The target is a two-component system response regulator from the Bacteroidota/Chlorobiota group.

Target sequence: MPFRKKKVLIIEDEDSVRLVNARAVSFAGFEAITAQSAEEGLALALREPVRLILLDIMMPGKSGFEMLRELHASPATRDIPVVVLSALSSASDQETARLNGASAFLVKPVGVKELQAVLKKHLGASMESDASG

Starting nanobody, numbered sequentially along the chain: EVQLQESGGGLVQAGGSLRLSCAASGRTSRIALTGWFRQAPGKEREFVAEISSSGGSTYYADSVKGRFTISRDNAKNTVYLQMNSLKPEDTAVYYCAAEVYGYGDKEYWGQGTQVTVSS

The predicted pose of the binder on its target:
Amino acid sequence: MPFRKKKVLIIEDEDSVRLVNARAVSFAGFEAITAQSAEEGLALALREPVRLILLDIMMPGKSGFEMLRELHASPATRDIPVVVLSALSSASDQETARLNGASAFLVKPVGVKELQAVLKKHLGASMESDASG
Amino acid sequence: EVQLQESGGGLVQAGGSLRLSCAASGRTSRIALTGWFRQAPGKEREFVAEISSSGGSTYYADSVKGRFTISRDNAKNTVYLQMNSLKPEDTAVYYCAAEVYGYGDKEYWGQGTQVTVSS
């Protein structure tokens, strides 16, 4: 492995959901780092070599859409893929996320295999396993 | 899209020092990590050190910890490897590599620079 595991930042205020997502990220072969607020998440994204962000849009305080806009607007974070996780499922919510720079939108509850597929798509295939070729 | 060029290699006596440079050009804003790797004759390429694009995070292989220091000069888009207390076991071709953000995850590699440590 030429570099250490790619870091995936999970931004989620609920402890149990944050833990479940962190486990799924780890099972996919990546390093999970976590934030429980938008402010903490933004600070980590600026400080750490984060390769993808899992953003729960439904956090108290700063709206998840506002954070998504901030990540997309800044050159320091603009190129980091952001996958939005939300219990909201309307086409309007999904389009709003896309317009604000989301790379994907997943409706909760998100299965482990679905999450792993999205991570592989955005972070690369050679983490695995096998390639039947 | 990213090009890397190493320099600074050469012949040095054991106990001596060298500083390697890795100059990056092209779409350097997409770089997430830059690292140094080395390959001794007949051996597999191995990790030496890495640094985040911000410079806030560094990591070293155990075999070089305390002797080598990785750093960066953002104004020059250049990453350095300061190698002190060199040993014959450090003899290798040293490669710079960069890992970029984005879909499809790409690594870019330089062509390598030879470091030879004589006893």
């Amino acid at each position: 492995m030429p570099f250490r595991k790619k870091k995936v930042l999970i931004i989620e205020d609920e402890d149990s959901v944050r833990l479940v997502n962190a486990r799924a990220v780890s099972f996919a072969g990546f390093e999970a780092i976590t934030a429980q607020s938008a402010e903490e998440g933004l600070a980590l994204a600026l400080r750490e070599p984060v390769r993808l962000i899992l953003l729960d849009i439904m956090m108290p305080g700063k709206s998840g859409f506002e954070m998504l806009r901030e990540l997309h607007a800044s050159p320091a974070t603009r190129d980091i893929p952001v996958v939005v996780l939300s219990a909201l499922s309307s086409a309007s919510d999904q389009e709003t996320a896309r317009l604000n720079g989301a790379s994907a939108f997943l409706v909760k509850p998100v299965g482990v295999k679905e999450l792993q597929a999205v991570l592989k798509k955005h972070l690369g295939a050679s983490m695995e396993s096998d390639a039947s070729g | 899209e990213v090009q890397l060029q190493e320099s600074g290699g050469g012949l040095v006596q054991a106990g001596g020092s060298l500083r390697l440079s890795c100059a990056a050009s092209g779409r350097t804003s997409r770089i997430a990590l830059t690292g140094w790797f080395r390959q001794a004759p007949g051996k597999e390429r191995e990790f030496v050190a890495e640094i985040s694009s911000s410079g806030g995070s560094t990591y070293y292989a155990d075999s070089v910890k305390g002797r080598f220091t990785i750093s960066r000069d953002n104004a020059k888009n250049t990453v350095y490897l300061q190698m002190n207390s060199l040993k014959p076991e450090d003899t290798a071709v040293y490669y710079c590599a960069a890992e970029v953000y984005g879909y499809g995850d790409k690594e870019y590699w330089g062509q390598g620079t030879q470091v030879t440590v004589s006893s």

Every structure and outcome here is a computed prediction, and none has been tested in the laboratory.

What happens when the nanobody receives S29F in CDR1, S54M in CDR2 and G104D in CDR3? It scores about level with the starting design, which remains the template, the best design so far. The model cannot place the starting design reliably. In the variant, Phe29 lies against target Asp79, Met54 meets target Ala76, and Asp104 makes a backbone hydrogen bond with target Lys6, yet these contacts bring no overall advantage.

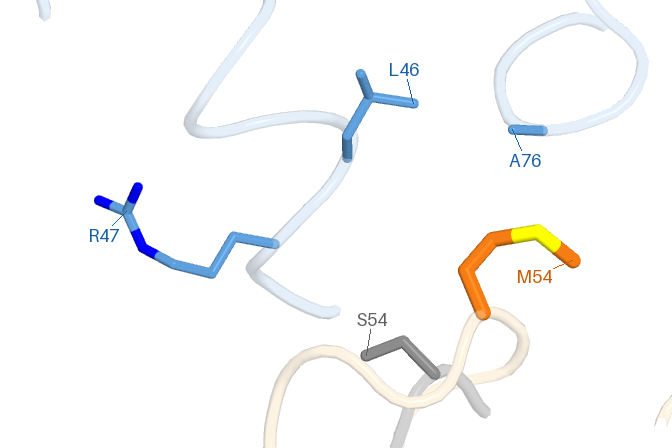
S54M near target Leu46, Arg47 and Ala76, with the old side chain gray, the new one orange and target residues blue. Only one of the repeated predictions is pictured each time, with dashes for its possible hydrogen bonds; the text counts only contacts that most of the models share.

How does L33V in CDR1 fare? It brings a predicted gain and becomes the template. The nanobody now has a defined position, with Val33 resting on target Phe3. Valine keeps leucine's hydrophobic character but is shorter, which may let the aromatic ring settle closer to the binder.

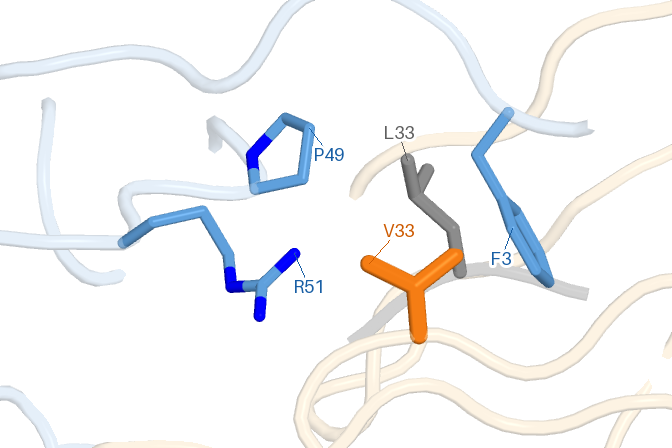
L33V with target Phe3, Pro49 and Arg51.

What follows from S54G in CDR2? Predicted binding is stronger, and the mutation is kept. Ser54 donates a hydrogen bond to the backbone of target Leu46, whereas Gly54 has no lasting contact, and binder Ser57 also leaves target Pro49. These losses do not explain the gain, though they suggest that the hydrogen bond is dispensable.

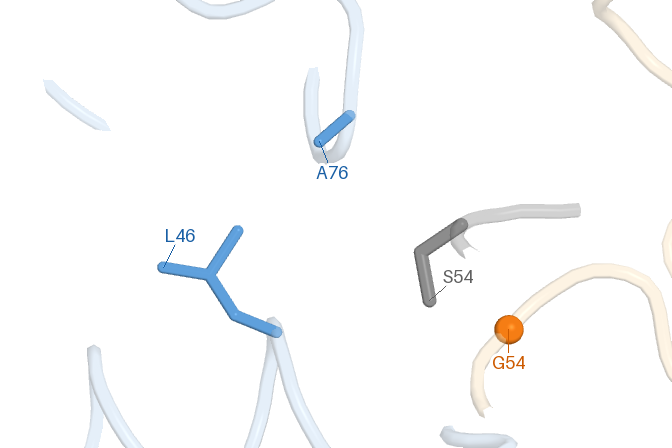
S54G with target Leu46 and Ala76.

The next round makes E99I in CDR3; what is its effect? It is a large predicted loss, so the template stays. Glu99 lies against target Phe3 and forms a salt bridge with target Arg51, but with Ile99 the model finds no reliable placement. Isoleucine offers hydrophobic surface but no charge, probably leaving the arginine without a partner it needs.

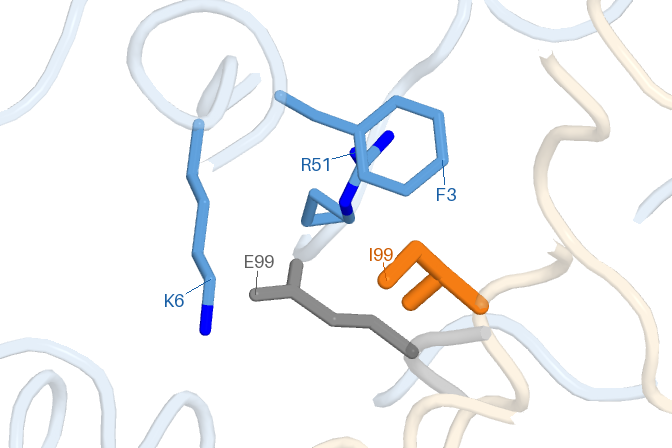
E99I with target Phe3, Lys6 and Arg51.

What does E107N in CDR3 do? The variant scores below the template and is set aside. Glu107 only grazes target Phe3, and the shorter, neutral Asn107 holds no steady contact. So faint an interaction says little about the cause.

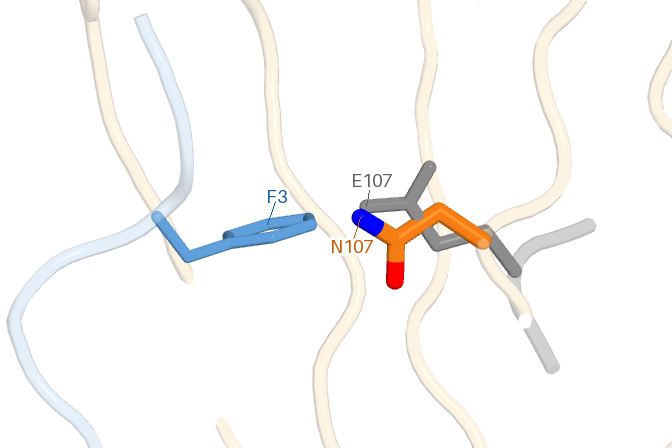
E107N with target Phe3.

How does E99D in CDR3 compare with the template? Predicted binding is much weaker, and Glu99 stays. Aspartate keeps both the Phe3 contact and the salt bridge to target Arg51. Elsewhere, however, binder Arg30 loses its salt bridge to target Asp79, and binder Glu50 loses its hydrogen bond to the backbone of target Arg4. An acid shorter by one methylene may reach Arg51 only by shifting the nanobody, so length appears to matter along with charge.

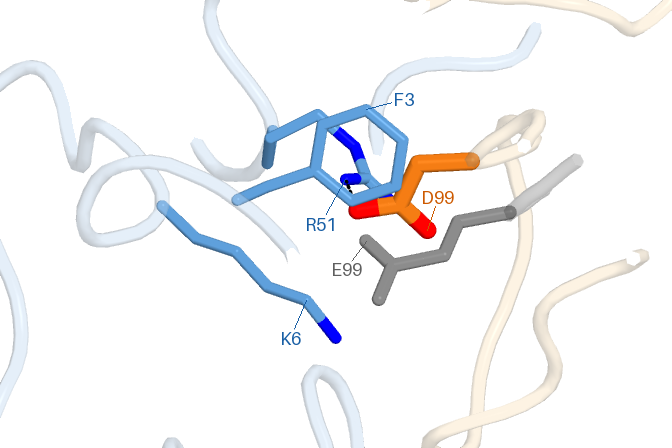
E99D with target Phe3, Lys6 and Arg51.

What comes of pairing S29H in CDR1 with Y101R in CDR3? The pair scores far below the template and is dropped. Ser29 merely brushes target Asp79, while Tyr101 nestles against target Arg51, Asp79 and Ile80; the variant has no dependable binding position. Replacing that ring with a positive charge beside Arg51 is the likelier cause, although neither mutation is tested alone.

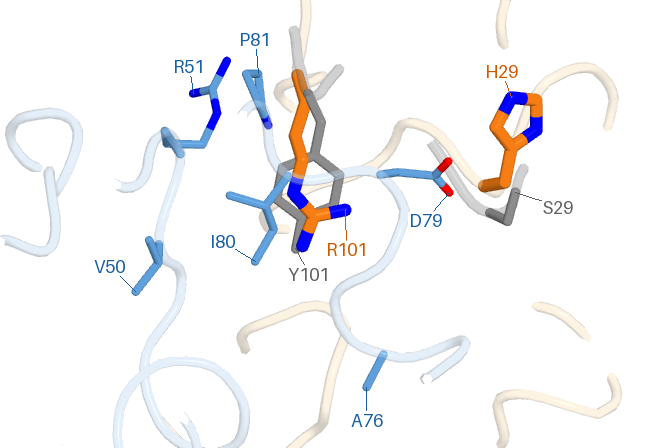
Y101R and S29H with target residues including Arg51, Asp79 and Ile80.

What about S57V in CDR2 together with E107H in CDR3? The predicted effect is positive, and both enter the template. Ser57 skims target Arg4, whereas Val57 sits on target Pro49, a suitable nonpolar partner. His107 gives up the glutamate's faint touch on target Phe3. Binder Asp105 gains contact with target Gly124 and a hydrogen bond to the backbone of Ala125, while binder Val100 loses its backbone hydrogen bond to target Arg51. The valine packing may drive the gain, but the pair cannot be separated.

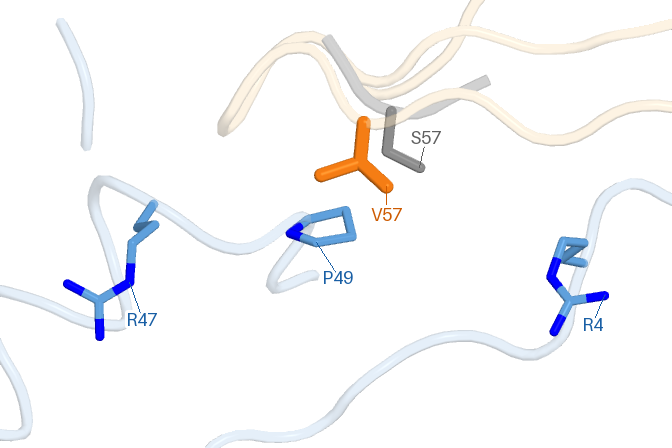
S57V with target Arg4, Arg47 and Pro49.

How do G54V and Y59R in CDR2 fare with Y103V in CDR3? By the model, this design is more likely to bind, and it becomes the template. Val54 turns glycine's glancing contacts into packing against target Leu46 and Arg47. Arg59 lies along target Arg4 as the tyrosine does, adding a hydrogen bond to the backbone of target Pro2 but bringing like charges close. Val103, like Tyr103, only brushes target His122.

Binder Glu50 also gains a salt bridge to target Arg4, which may offset the repulsion, and Val100 recovers its bond to target Arg51. The credit belongs to the three mutations jointly.

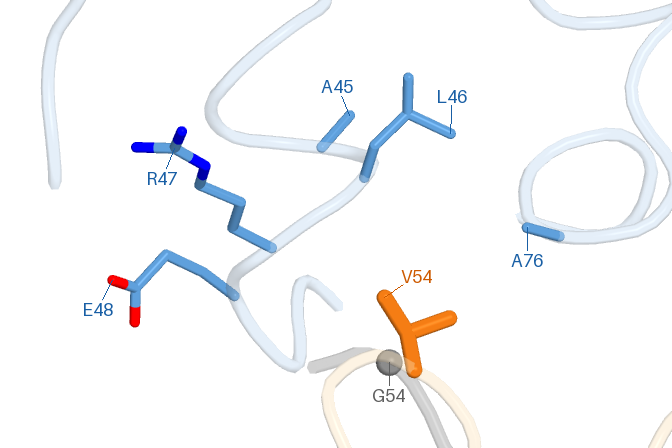
G54V with target residues including Leu46, Arg47 and Glu48.

What is the result of V33Y in CDR1 plus A97M in CDR3? A large predicted loss leaves the template unchanged. Val33 and Ala97 both contact target Phe3, and with the larger residues the model cannot settle on a complex. Either could crowd the space that the ring occupies.

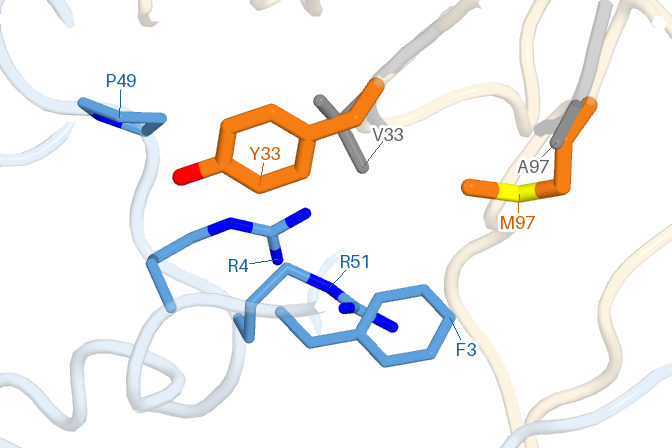
V33Y and A97M with target Phe3, Arg4, Pro49 and Arg51.

Where does a round combining R30L in CDR1 with A98D and Y101S in CDR3 lead? Predicted binding is far weaker, and none is kept. Leucine cannot form Arg30's salt bridge to target Asp79, and serine lacks the ring that Tyr101 lays against target Arg51, Asp79 and Ile80. Asp98 adds a charge where alanine lightly touches target Phe3. Any of these could explain why the variant has no reliable placement.

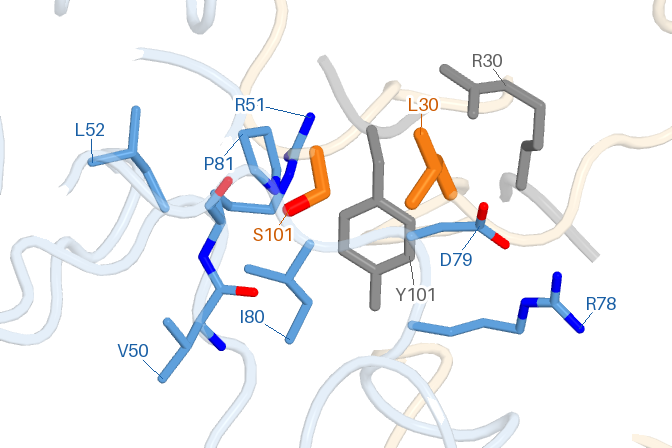
Y101S and R30L laid onto the earlier design's pose, with target residues including Arg51, Asp79 and Ile80.

How does the nanobody respond to T34V in CDR1 with E99L and D105L in CDR3? It scores far below the template, which stands. Thr34 has only marginal contact with target Phe3, Glu99 meets both Phe3 and Arg51, and Asp105 rests on target Gly124. With all three made nonpolar, the binding position becomes uncertain. The earlier E99I result suggests that losing Glu99 could be enough.

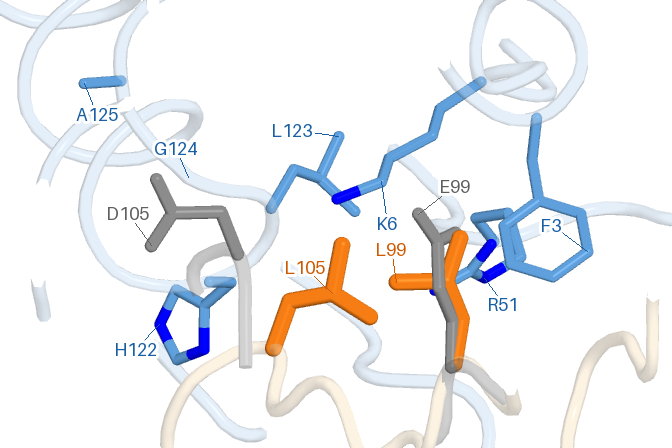
D105L and E99L laid onto the earlier design's pose, with target residues including Phe3, Arg51 and Gly124.

What do A32G and V33N in CDR1 do alongside V100P in CDR3? The predicted effect is strongly negative, and the set is discarded. Glycine removes the methyl group that Ala32 places on target Arg51, and asparagine puts a polar amide where Val33 meets target Phe3. Proline has no backbone NH and restricts the loop, so it may disrupt Val100's hydrogen bond with Arg51. No trustworthy complex emerges, and the blame cannot be divided.

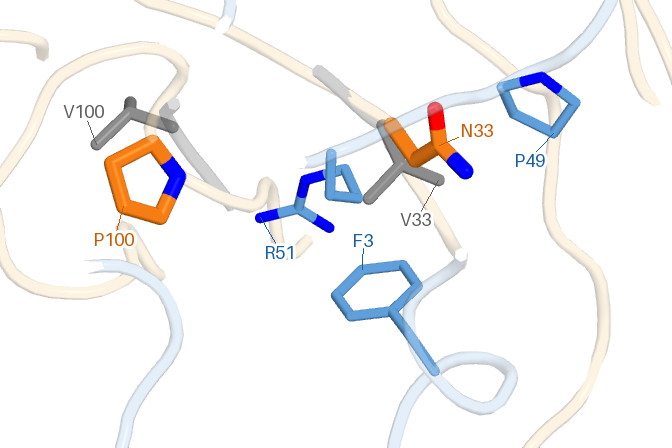
V33N and V100P laid onto the earlier design's pose, with target Phe3, Pro49 and Arg51.

What if CDR3 takes Y101L, G102D and D105A? The model finds this variant much less likely to bind, so the template holds. Leucine replaces the flat ring lying against target Arg51, Asp79 and Ile80. Aspartate adds bulk and charge where Gly102 grazes target Pro81 and His122, and alanine trims the residue resting on target Gly124. The nanobody again lacks a reliable position, as in every round that replaces Tyr101, though always with other mutations.

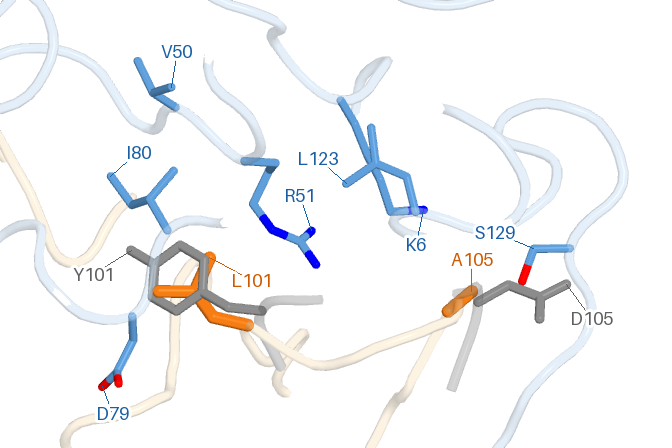
Y101L and D105A with target residues including Arg51, Asp79, Ile80 and Leu123.

How does G55K in CDR2 fare with G102P in CDR3? The result is a large predicted loss, and both glycines stay. Gly55 passes close to target Leu46 and Arg47, and Gly102 to target Pro81 and His122; the variant cannot be placed with confidence. Lysine may be repelled by Arg47, or the loops may need backbone angles that glycine adopts most easily.

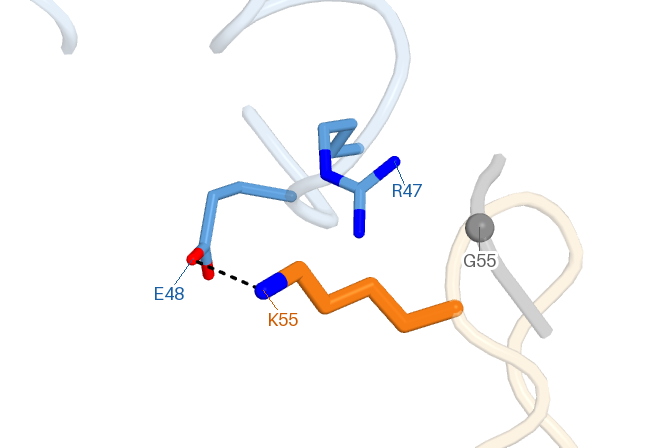
G55K with target Arg47 and Glu48.

What is the effect of V33I in CDR1 with E50D in CDR2? Predicted binding is weaker, and the template is retained. Ile33 keeps valine's contact with target Phe3 and also reaches target Arg4. Asp50 preserves the Phe3 contact and the Arg4 salt bridge, but loses glutamate's packing on Arg4 and the hydrogen bond to its backbone. Binder Val57 gains a backbone hydrogen bond with Arg4, without rescuing the design. The shorter acid, the bulkier residue at 33, or both may spoil the fit.

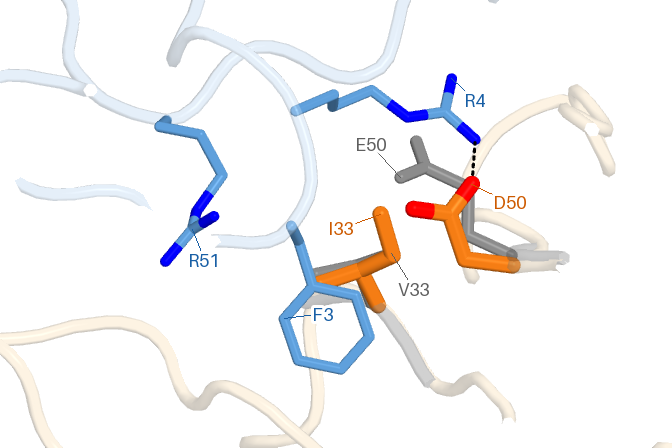
E50D and V33I with target Phe3, Arg4 and Arg51.

What does D105K in CDR3 bring? It scores below the template and is not kept. Asp105 rests on target Gly124, whereas Lys105 only brushes target Asp130. Binder Glu99 gains a salt bridge to target Lys6, and Val103 settles against target Lys121 and His122. However, the binder's Arg30 and Glu50 lose their salt bridges to target Asp79 and Arg4, and Val100 loses its bond to target Arg51. The longer, oppositely charged side chain seems to shift the interface, trading away more useful contacts than it adds.

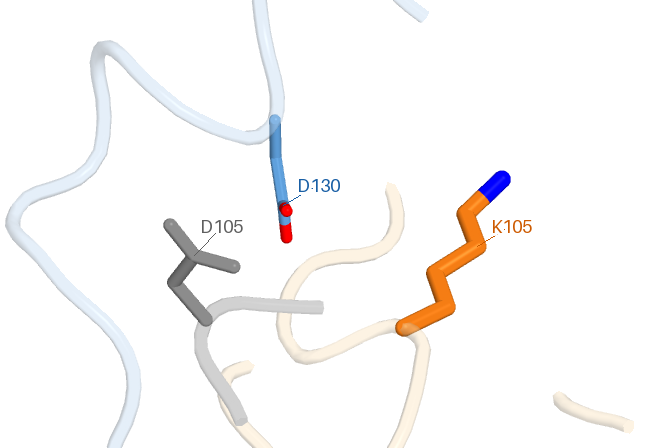
D105K with target Asp130, the old binder laid onto the new pose.

The best design overall comes from round nine and carries L33V, S54V, S57V, Y59R, Y103V and E107H. It scores far above the starting nanobody, and its predicted interface is confident.

Final sequence: EVQLQESGGGLVQAGGSLRLSCAASGRTSRIAVTGWFRQAPGKEREFVAEISSVGGVTRYADSVKGRFTISRDNAKNTVYLQMNSLKPEDTAVYYCAAEVYGVGDKHYWGQGTQVTVSS

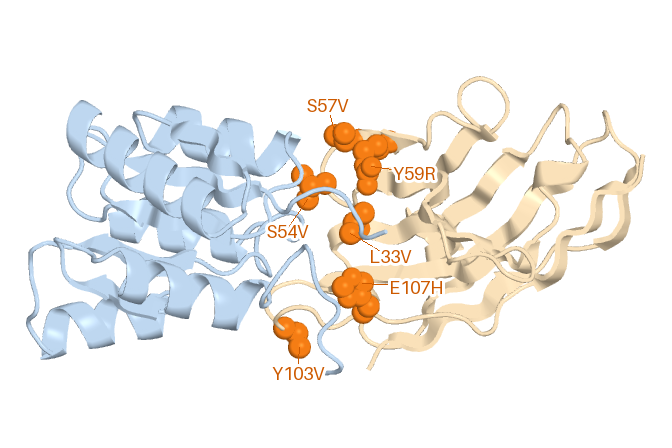
The whole final complex, with the target pale blue, the binder pale orange and side chains that differ from the start as orange spheres.

The predictions favor a binder that surrounds target Phe3 closely, using compact nonpolar Val33 and Ala97 along with Glu50, Glu99, His107 and framework Phe37. Framework Phe47 covers target Met1. Target Arg51 appears to need a full-length glutamate at binder position 99, supported by Ala32, the backbone of Val100 and the aromatic ring of Tyr101.

Around this core, the favored design pairs Arg30 with target Asp79, Glu50 with target Arg4, and Arg59 with the backbone of target Pro2. Valines at 54 and 57 cover target Leu46, Arg47 and Pro49, while Gly104 hydrogen bonds to target Lys6 and His122, and Asp105 rests on target Gly124.

Single mutations argue against shortening Glu99 or making it nonpolar, and against lysine at 105 or asparagine at 107. With less certainty, the combined mutations argue against bulky or polar residues at 33, shortening Glu50, and replacing Tyr101 or the glycines at 55 and 102.